# A nanobody against a Chloroflexota RNA methyltransferase protein

The starting design is a nanobody that sits mainly on loops of its target, an RNA 2-O ribose methyltransferase substrate binding domain-containing protein from Chloroflexota. All structures and outcomes here are computed, so they predict binding without measuring it. Numbering runs sequentially along each chain.

Target: MITSDNNPKIQLVRSLINQSKARKHSSLFVVEGLRLVEEAVTSEWNIQCIFYSSNLSERGIKLIEHCKQKNIQVEEITLPLLEKLTETKTPQGILGVIHLRELKIPEFLDFVLICDAIRDPGNLGTMIRTAAAAGVQAVLLAPGTTDAFAPKVIRSGMGAHFNIPILQMGWNEIIQICHSRTFPLKIIGTMANAEENCWQINLRQPSAIIVGGEADGMSKDAIQITDKFVSIPMPGKSESLNAAIAASILLFEAVRQRSK

Starting nanobody: EVQLVESGGGLVQPGGSLRLSCAASGRTSSIVATGWFRQAPGKGRELVASIYMEKNIDYYPDSVEGRFTISRDNAKRMVYLQMNSLRAEDTAVYYCAAVGPDSPNGEFDYWGQGTQVTVSS

Folding the sequences together gives this model.
Amino acid sequence: MITSDNNPKIQLVRSLINQSKARKHSSLFVVEGLRLVEEAVTSEWNIQCIFYSSNLSERGIKLIEHCKQKNIQVEEITLPLLEKLTETKTPQGILGVIHLRELKIPEFLDFVLICDAIRDPGNLGTMIRTAAAAGVQAVLLAPGTTDAFAPKVIRSGMGAHFNIPILQMGWNEIIQICHSRTFPLKIIGTMANAEENCWQINLRQPSAIIVGGEADGMSKDAIQITDKFVSIPMPGKSESLNAAIAASILLFEAVRQRSK
Amino acid sequence: EVQLVESGGGLVQPGGSLRLSCAASGRTSSIVATGWFRQAPGKGRELVASIYMEKNIDYYPDSVEGRFTISRDNAKRMVYLQMNSLRAEDTAVYYCAAVGPDSPNGEFDYWGQGTQVTVSS
């Protein structure tokens, strides 16, 4: 049982939780809570270690026993240490350290989400979750977007990170991925005053949908590479939507058009 | 293992319409996507429409969008190209092509012999 803040394993977990550079350097990230650890264990992703404390539920203890049978490393730590590591007010008593894995972009790419300067971790996690549910084949993180493997983004993603390629890249790489394919993707951006609304545009075609940031909408670079602009009709009195909600509407309109 | 045969080409006046057909035979269940290419004299082949055989995804370049429509009838093993509002620059040999599941980089591996479309001004 680990009892000291100075233990190298605890220092590693703390650095992975707090620092994007630590995650990139080690190619590791942290998931918190029983549901996400269960998702990791049942996936093809490699687990470096699972940490648990005395407050772990009966279901959690069964998971730890299962992990031991599969020769997954597990470490008991004190509840105070686990509480210091997590931002969660009532932690469930379990953390997982997972190896980053490069999920491949499919050969036949027709459905992509581009996150343009999305800074809020909750919005990004929700966008990734929604993209996975909609059958998006890759999420591209354009400049200004927060680290998708930060703990709050992963919590908001609810396990979607394990199932969908998520790639950080610059605008030149985004153009190349979209346009150099056998079936080029139409890059579709959002603007409040666009002539076409999202019900009118053809989303049955291979499409990459840009959703812009909370403060400024689409960046200059995003606007420059956009092939077509659409609006989301808002007949009520509000002038804008939350970025994750805008993404959800656009992605599921594409799902609706593709369903028949 | 897959054979593609085009038909329906011919001579048409500007503003007219023409419908091309592509009959597939052999192991057609292995086809992921079917496309129509055209090649004008001295130019490379240009994709003008494509459709996935098991998804409702189609593609058109800007030069033909709104004028050309691709469709499929999987029961008859047919893919069609409806060409409307034809222009002189649409004059070319039109090829049906197909992508198999093992195609490197999603390339078109199977090709028909082509059918001539001539739009006279």

All three CDRs gather around the target's F108 and F183. Along CDR2, the nanobody's K55 and D58 form salt bridges with target D110 and R204, while N56 and I57 lie against target R258. CDR3 hydrogen-bonds through its backbone to target E107 and T182, and framework D62 pairs with target K186.

Substitutions are always in the nanobody, and each design is compared with the parent sequence, the best one up to that point.

## The rim and the aromatic patch

P104→S replaces a CDR3 proline that only grazes target E107. Computed binding is essentially unchanged. Serine is just as peripheral, which suggests little depends on this side chain.

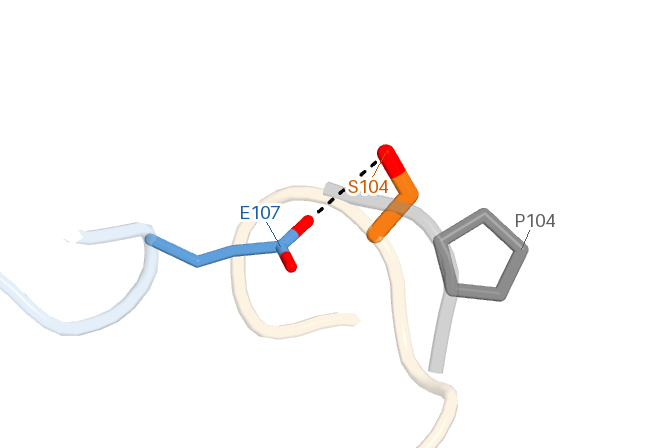
P104→S beside target E107, with the old side chain gray, the new one orange and target residues blue. Only one of the repeated predictions is pictured each time, with dashes for its possible hydrogen bonds; the text goes by what most predictions agree on, which may be fewer bonds.

V32→F and A33→V enlarge residues resting on target F108 and F183, respectively, while E54→S and G100→L change positions without steady contact. The prediction stays level. F32 and V33 keep the same partners and the other two remain uninvolved, so the added bulk seems merely tolerated.

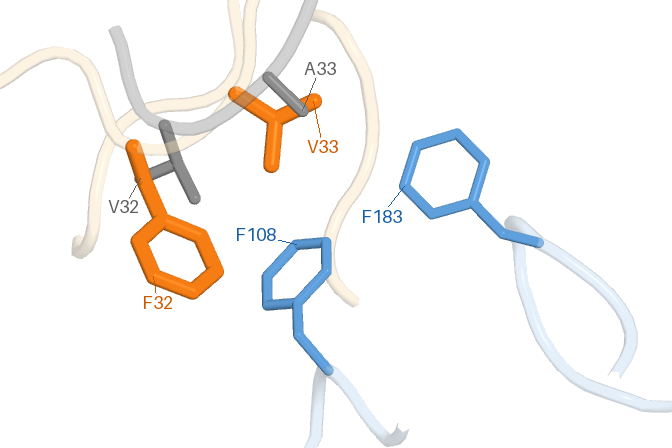
V32→F and A33→V with target F108 and F183.

## CDR2 and its neighbors

I57→W puts a large ring where isoleucine nestles among target D110, R204, P206 and R258. This is a far poorer predicted binder. It has no reliable placement on the target, probably because tryptophan overfills the space.

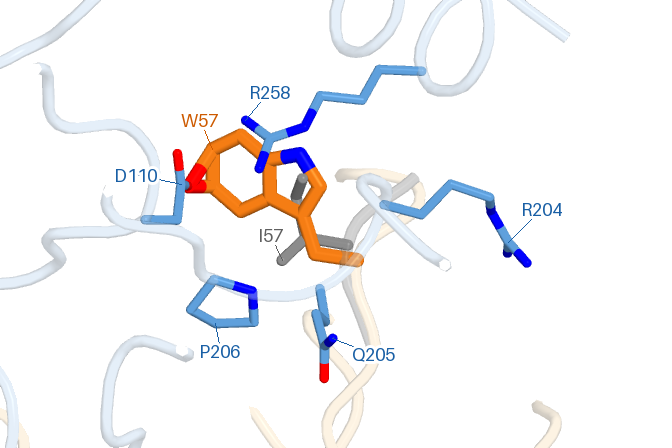
I57→W among target D110, R204, Q205, P206 and R258.

K55→Y and D58→Q remove the charges that pair with target D110 and R204. Computed binding drops sharply, and the model cannot settle on a complex. Lost charge pairing is a plausible cause, though neither substitution is tested alone.

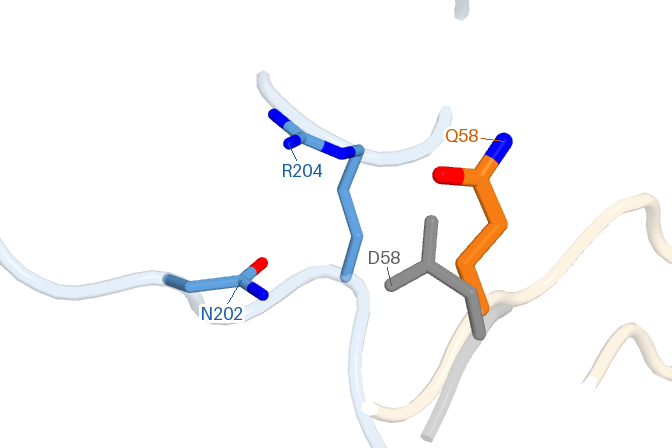
D58→Q near target N202 and R204.

Y52→F takes the hydroxyl off a ring lying against target F108 and F183. The design is on a par with the parent by the score. Both contacts persist, so the hydroxyl appears dispensable.

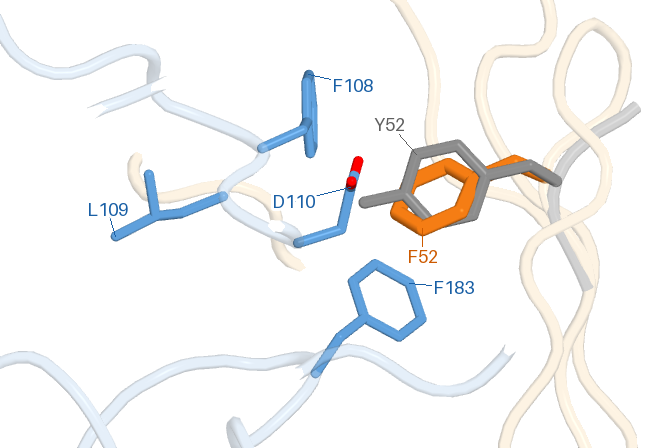
Y52→F with target F108, L109, D110 and F183.

A33→S, I57→V and Y59→G alter residues touching target F183, the P206 region and P184, respectively. With them, G106→Y adds a side chain where the backbone bonds to target E107 and T182. The modelled interaction holds steady. S33 and G59 make only glancing contact, V57 no longer reaches target R204, and Y106 meets both target phenylalanines while losing the E107 bond. Gains and losses may cancel.

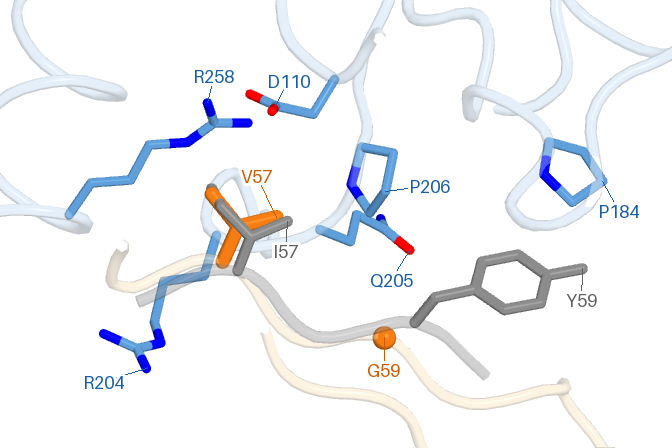
I57→V and Y59→G near target P184, R204, P206 and R258.

Y52→F, I57→P and Y59→L change residues touching the target's phenylalanines, P206 region and P184, and N105→D changes one whose backbone bonds to target E107 and T182. The design comes out far behind in the prediction, with no dependable binding geometry. Since F52 is tolerated alone, suspicion falls elsewhere: proline could distort CDR2, or aspartate could repel target E107.

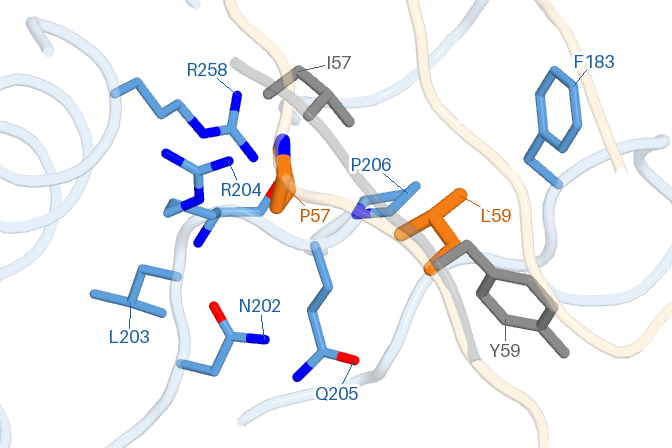
I57→P and Y59→L, laid onto the parent's pose, near target F183, R204, P206 and R258.

N56→R replaces an asparagine that hydrogen-bonds to the backbone of target R258 and K260, and I57→L reshapes its neighbor beside target P206. The modelled interaction gets much weaker, and its geometry is uncertain. Arginine may be unwelcome near these basic residues, or leucine may branch in the wrong place.

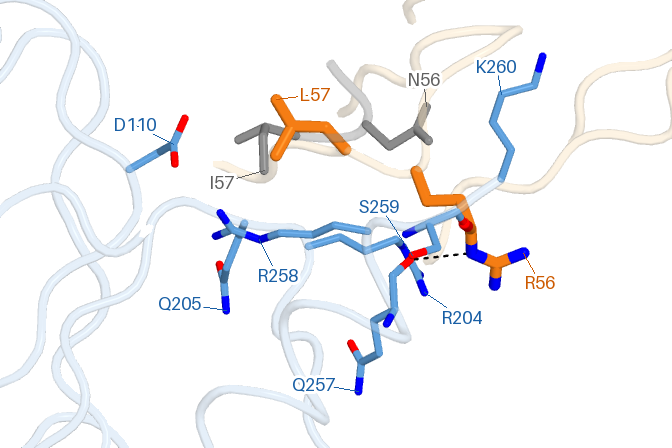
N56→R and I57→L near target D110, R204, R258 and K260.

## CDR2 and the CDR3 backbone

D58→E lengthens the acid paired with target R204, and G106→A adds a methyl where the backbone bonds to target E107 and T182. Computed binding goes up, and this becomes the parent sequence. E58 retains both the salt bridge and the backbone hydrogen bond to R204. A106 keeps the T182 bond and touches target F108, although it and N105 lose their E107 bonds. Either the longer reach or the new nonpolar contact could be responsible.

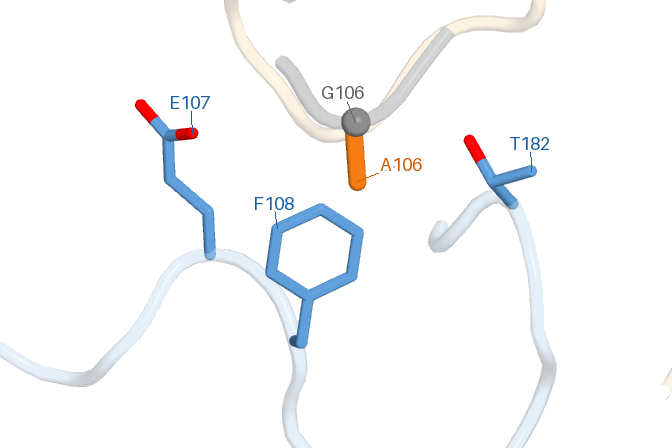
G106→A with target E107, F108 and T182.

Y52→L removes a ring that, in this parent, touches target F108, D110 and F183. The design is inferior by the score. Leucine still reaches the phenylalanines but not D110, while N56 loses target R258 and E58 loses its backbone bond to target R204. Despite new polar contacts elsewhere, this suggests that a ring helps seat CDR2.

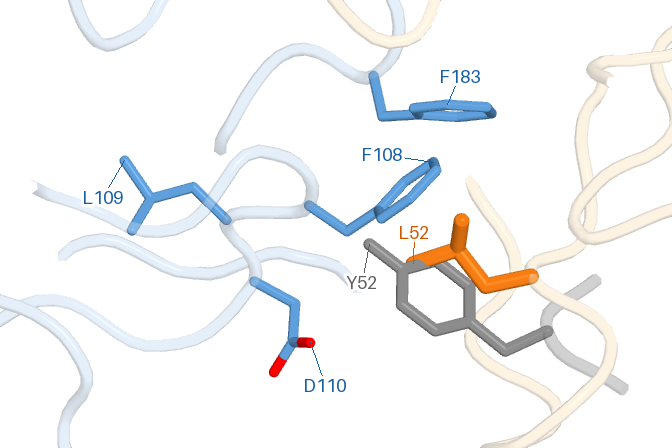
Y52→L with target F108, L109, D110 and F183.

I57→V, now alone, trims a side chain surrounded by target D110, R204, Q205, P206 and R258. The result is a better predicted binder and is carried forward. Valine gives up only R204, while the nanobody's L47 and Y59 gain contact with target F183. A smaller residue with the same β-branching may let the surfaces settle closer.

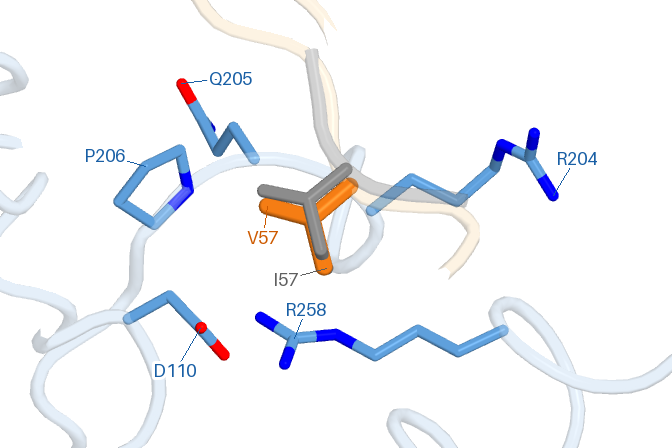
I57→V among target D110, R204, Q205, P206 and R258.

Y52→L, at the ring against target F108 and F183, is now combined with A106→Y, at the alanine touching target F108 and T182. Computed binding falls steeply. L52 loses target F108, Y106 spreads over both phenylalanines and T182, and N56 loses its bond to target R258. L52 is already unfavorable alone, and Y106 is tolerated in an earlier combination, so the tyrosine's bulk need not be the main cause.

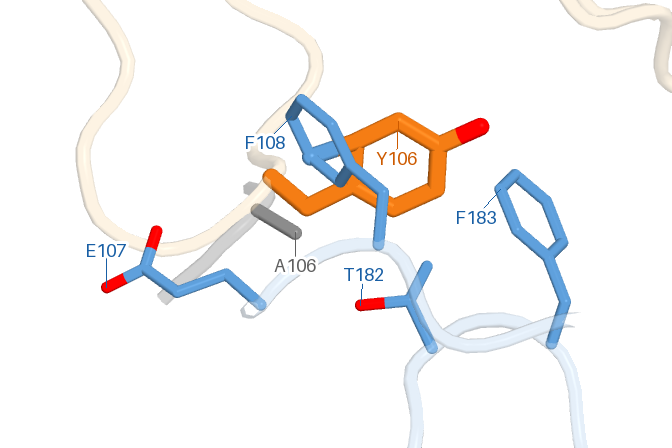
A106→Y with target E107, F108, T182 and F183.

A106→R gives that same small residue a long, charged side chain. The modelled interaction gets weaker. Arginine touches target E107 and F108 but also approaches target R181, and N105 loses its bond to target T182. Repulsion between the arginines is a likely contributor.

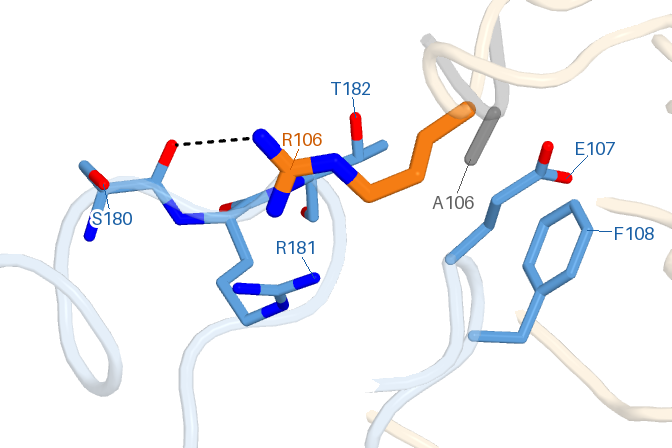
A106→R near target E107, F108, R181 and T182.

## The aromatic patch from CDR1 and CDR2

V32→L and Y52→W enlarge two residues that lean on target F108, the tyrosine also meeting target F183. The prediction barely moves. L32 keeps its partner, while W52 adds contact with target P206 and a hydrogen bond to target D110. A33 shifts from target F183 to F108, so some of the change may be an exchange of contacts.

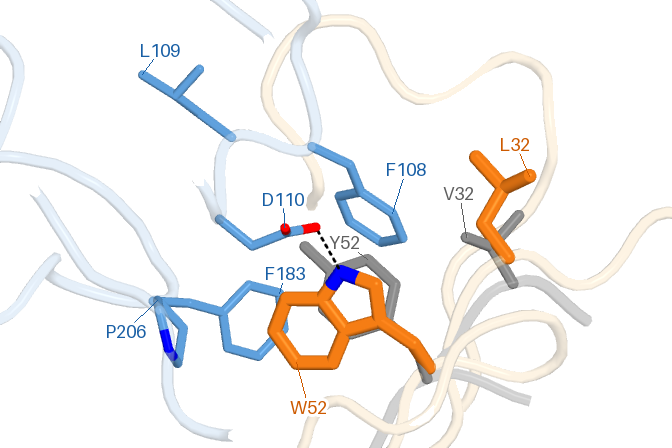
V32→L and Y52→W with target F108, D110, F183 and P206.

Y52→W alone enlarges the ring against the target's phenylalanines while keeping V32. This design also ties with the parent by the score. Tryptophan makes the same added contacts, which apparently bring no net advantage.

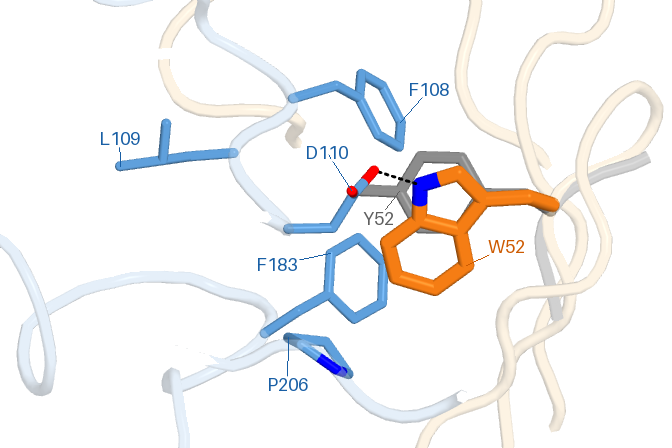
Y52→W with target F108, D110, F183 and P206.

V32→L and Y52→W return at the target's phenylalanines, joined by E54→N and D102→Y, which replace acids lacking steady contact. This design comes out ahead in the prediction and is kept. L32 and W52 sit as before, V99 moves from target F108 to F183, and neither N54 nor Y102 engages steadily. The comparison with L32 and W52 alone points to one or both added substitutions, perhaps through reduced negative charge, but the contacts do not explain the gain.

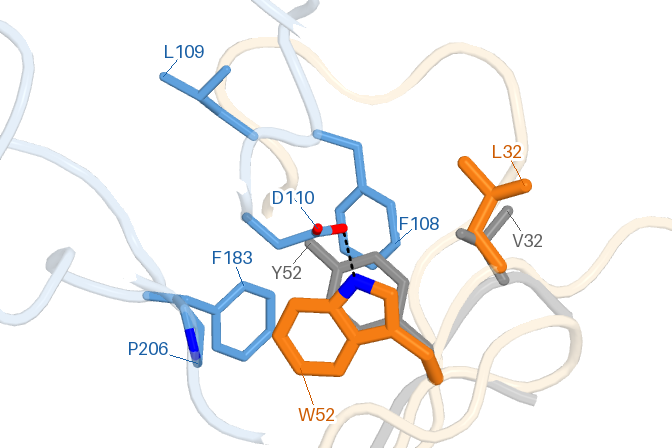
V32→L and Y52→W with target F108, L109, D110, F183 and P206.

## The resulting complex

The best design overall carries V32→L, Y52→W, E54→N, I57→V, D58→E, D102→Y and G106→A. It is a far better predicted binder than the start, and its interface is modelled with confidence.

Final nanobody: EVQLVESGGGLVQPGGSLRLSCAASGRTSSILATGWFRQAPGKGRELVASIWMNKNVEYYPDSVEGRFTISRDNAKRMVYLQMNSLRAEDTAVYYCAAVGPYSPNAEFDYWGQGTQVTVSS

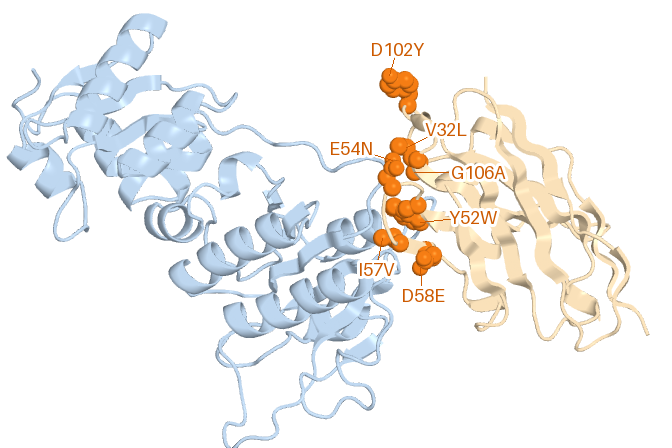
The whole final complex, with the target pale blue, the nanobody pale orange and side chains that differ from the start as orange spheres.

## What this target wants

The predictions favor nonpolar cover for target F108 and F183, with an aromatic ring at nanobody position 52. Tyrosine, phenylalanine and tryptophan perform similarly there, whereas leucine falls behind. Nanobody positions 32 and 33 appear more forgiving.

Along CDR2, they favor a compact, β-branched residue at 57, preferably valine, between N56 and an acid at 58 facing target R204, with K55 facing target D110. In CDR3, they favor keeping the backbone bonds to target T182, with alanine at 106. The support for E58 and A106 comes only from the pair, as does that for N54 and Y102.

The clearest things to avoid are tryptophan at 57, leucine at 52 and arginine at 106, near target R181. Removing both CDR2 salt bridges also fares badly in the predictions. Proline or leucine at 57 and arginine at 56 are suspect, though seen only in combinations.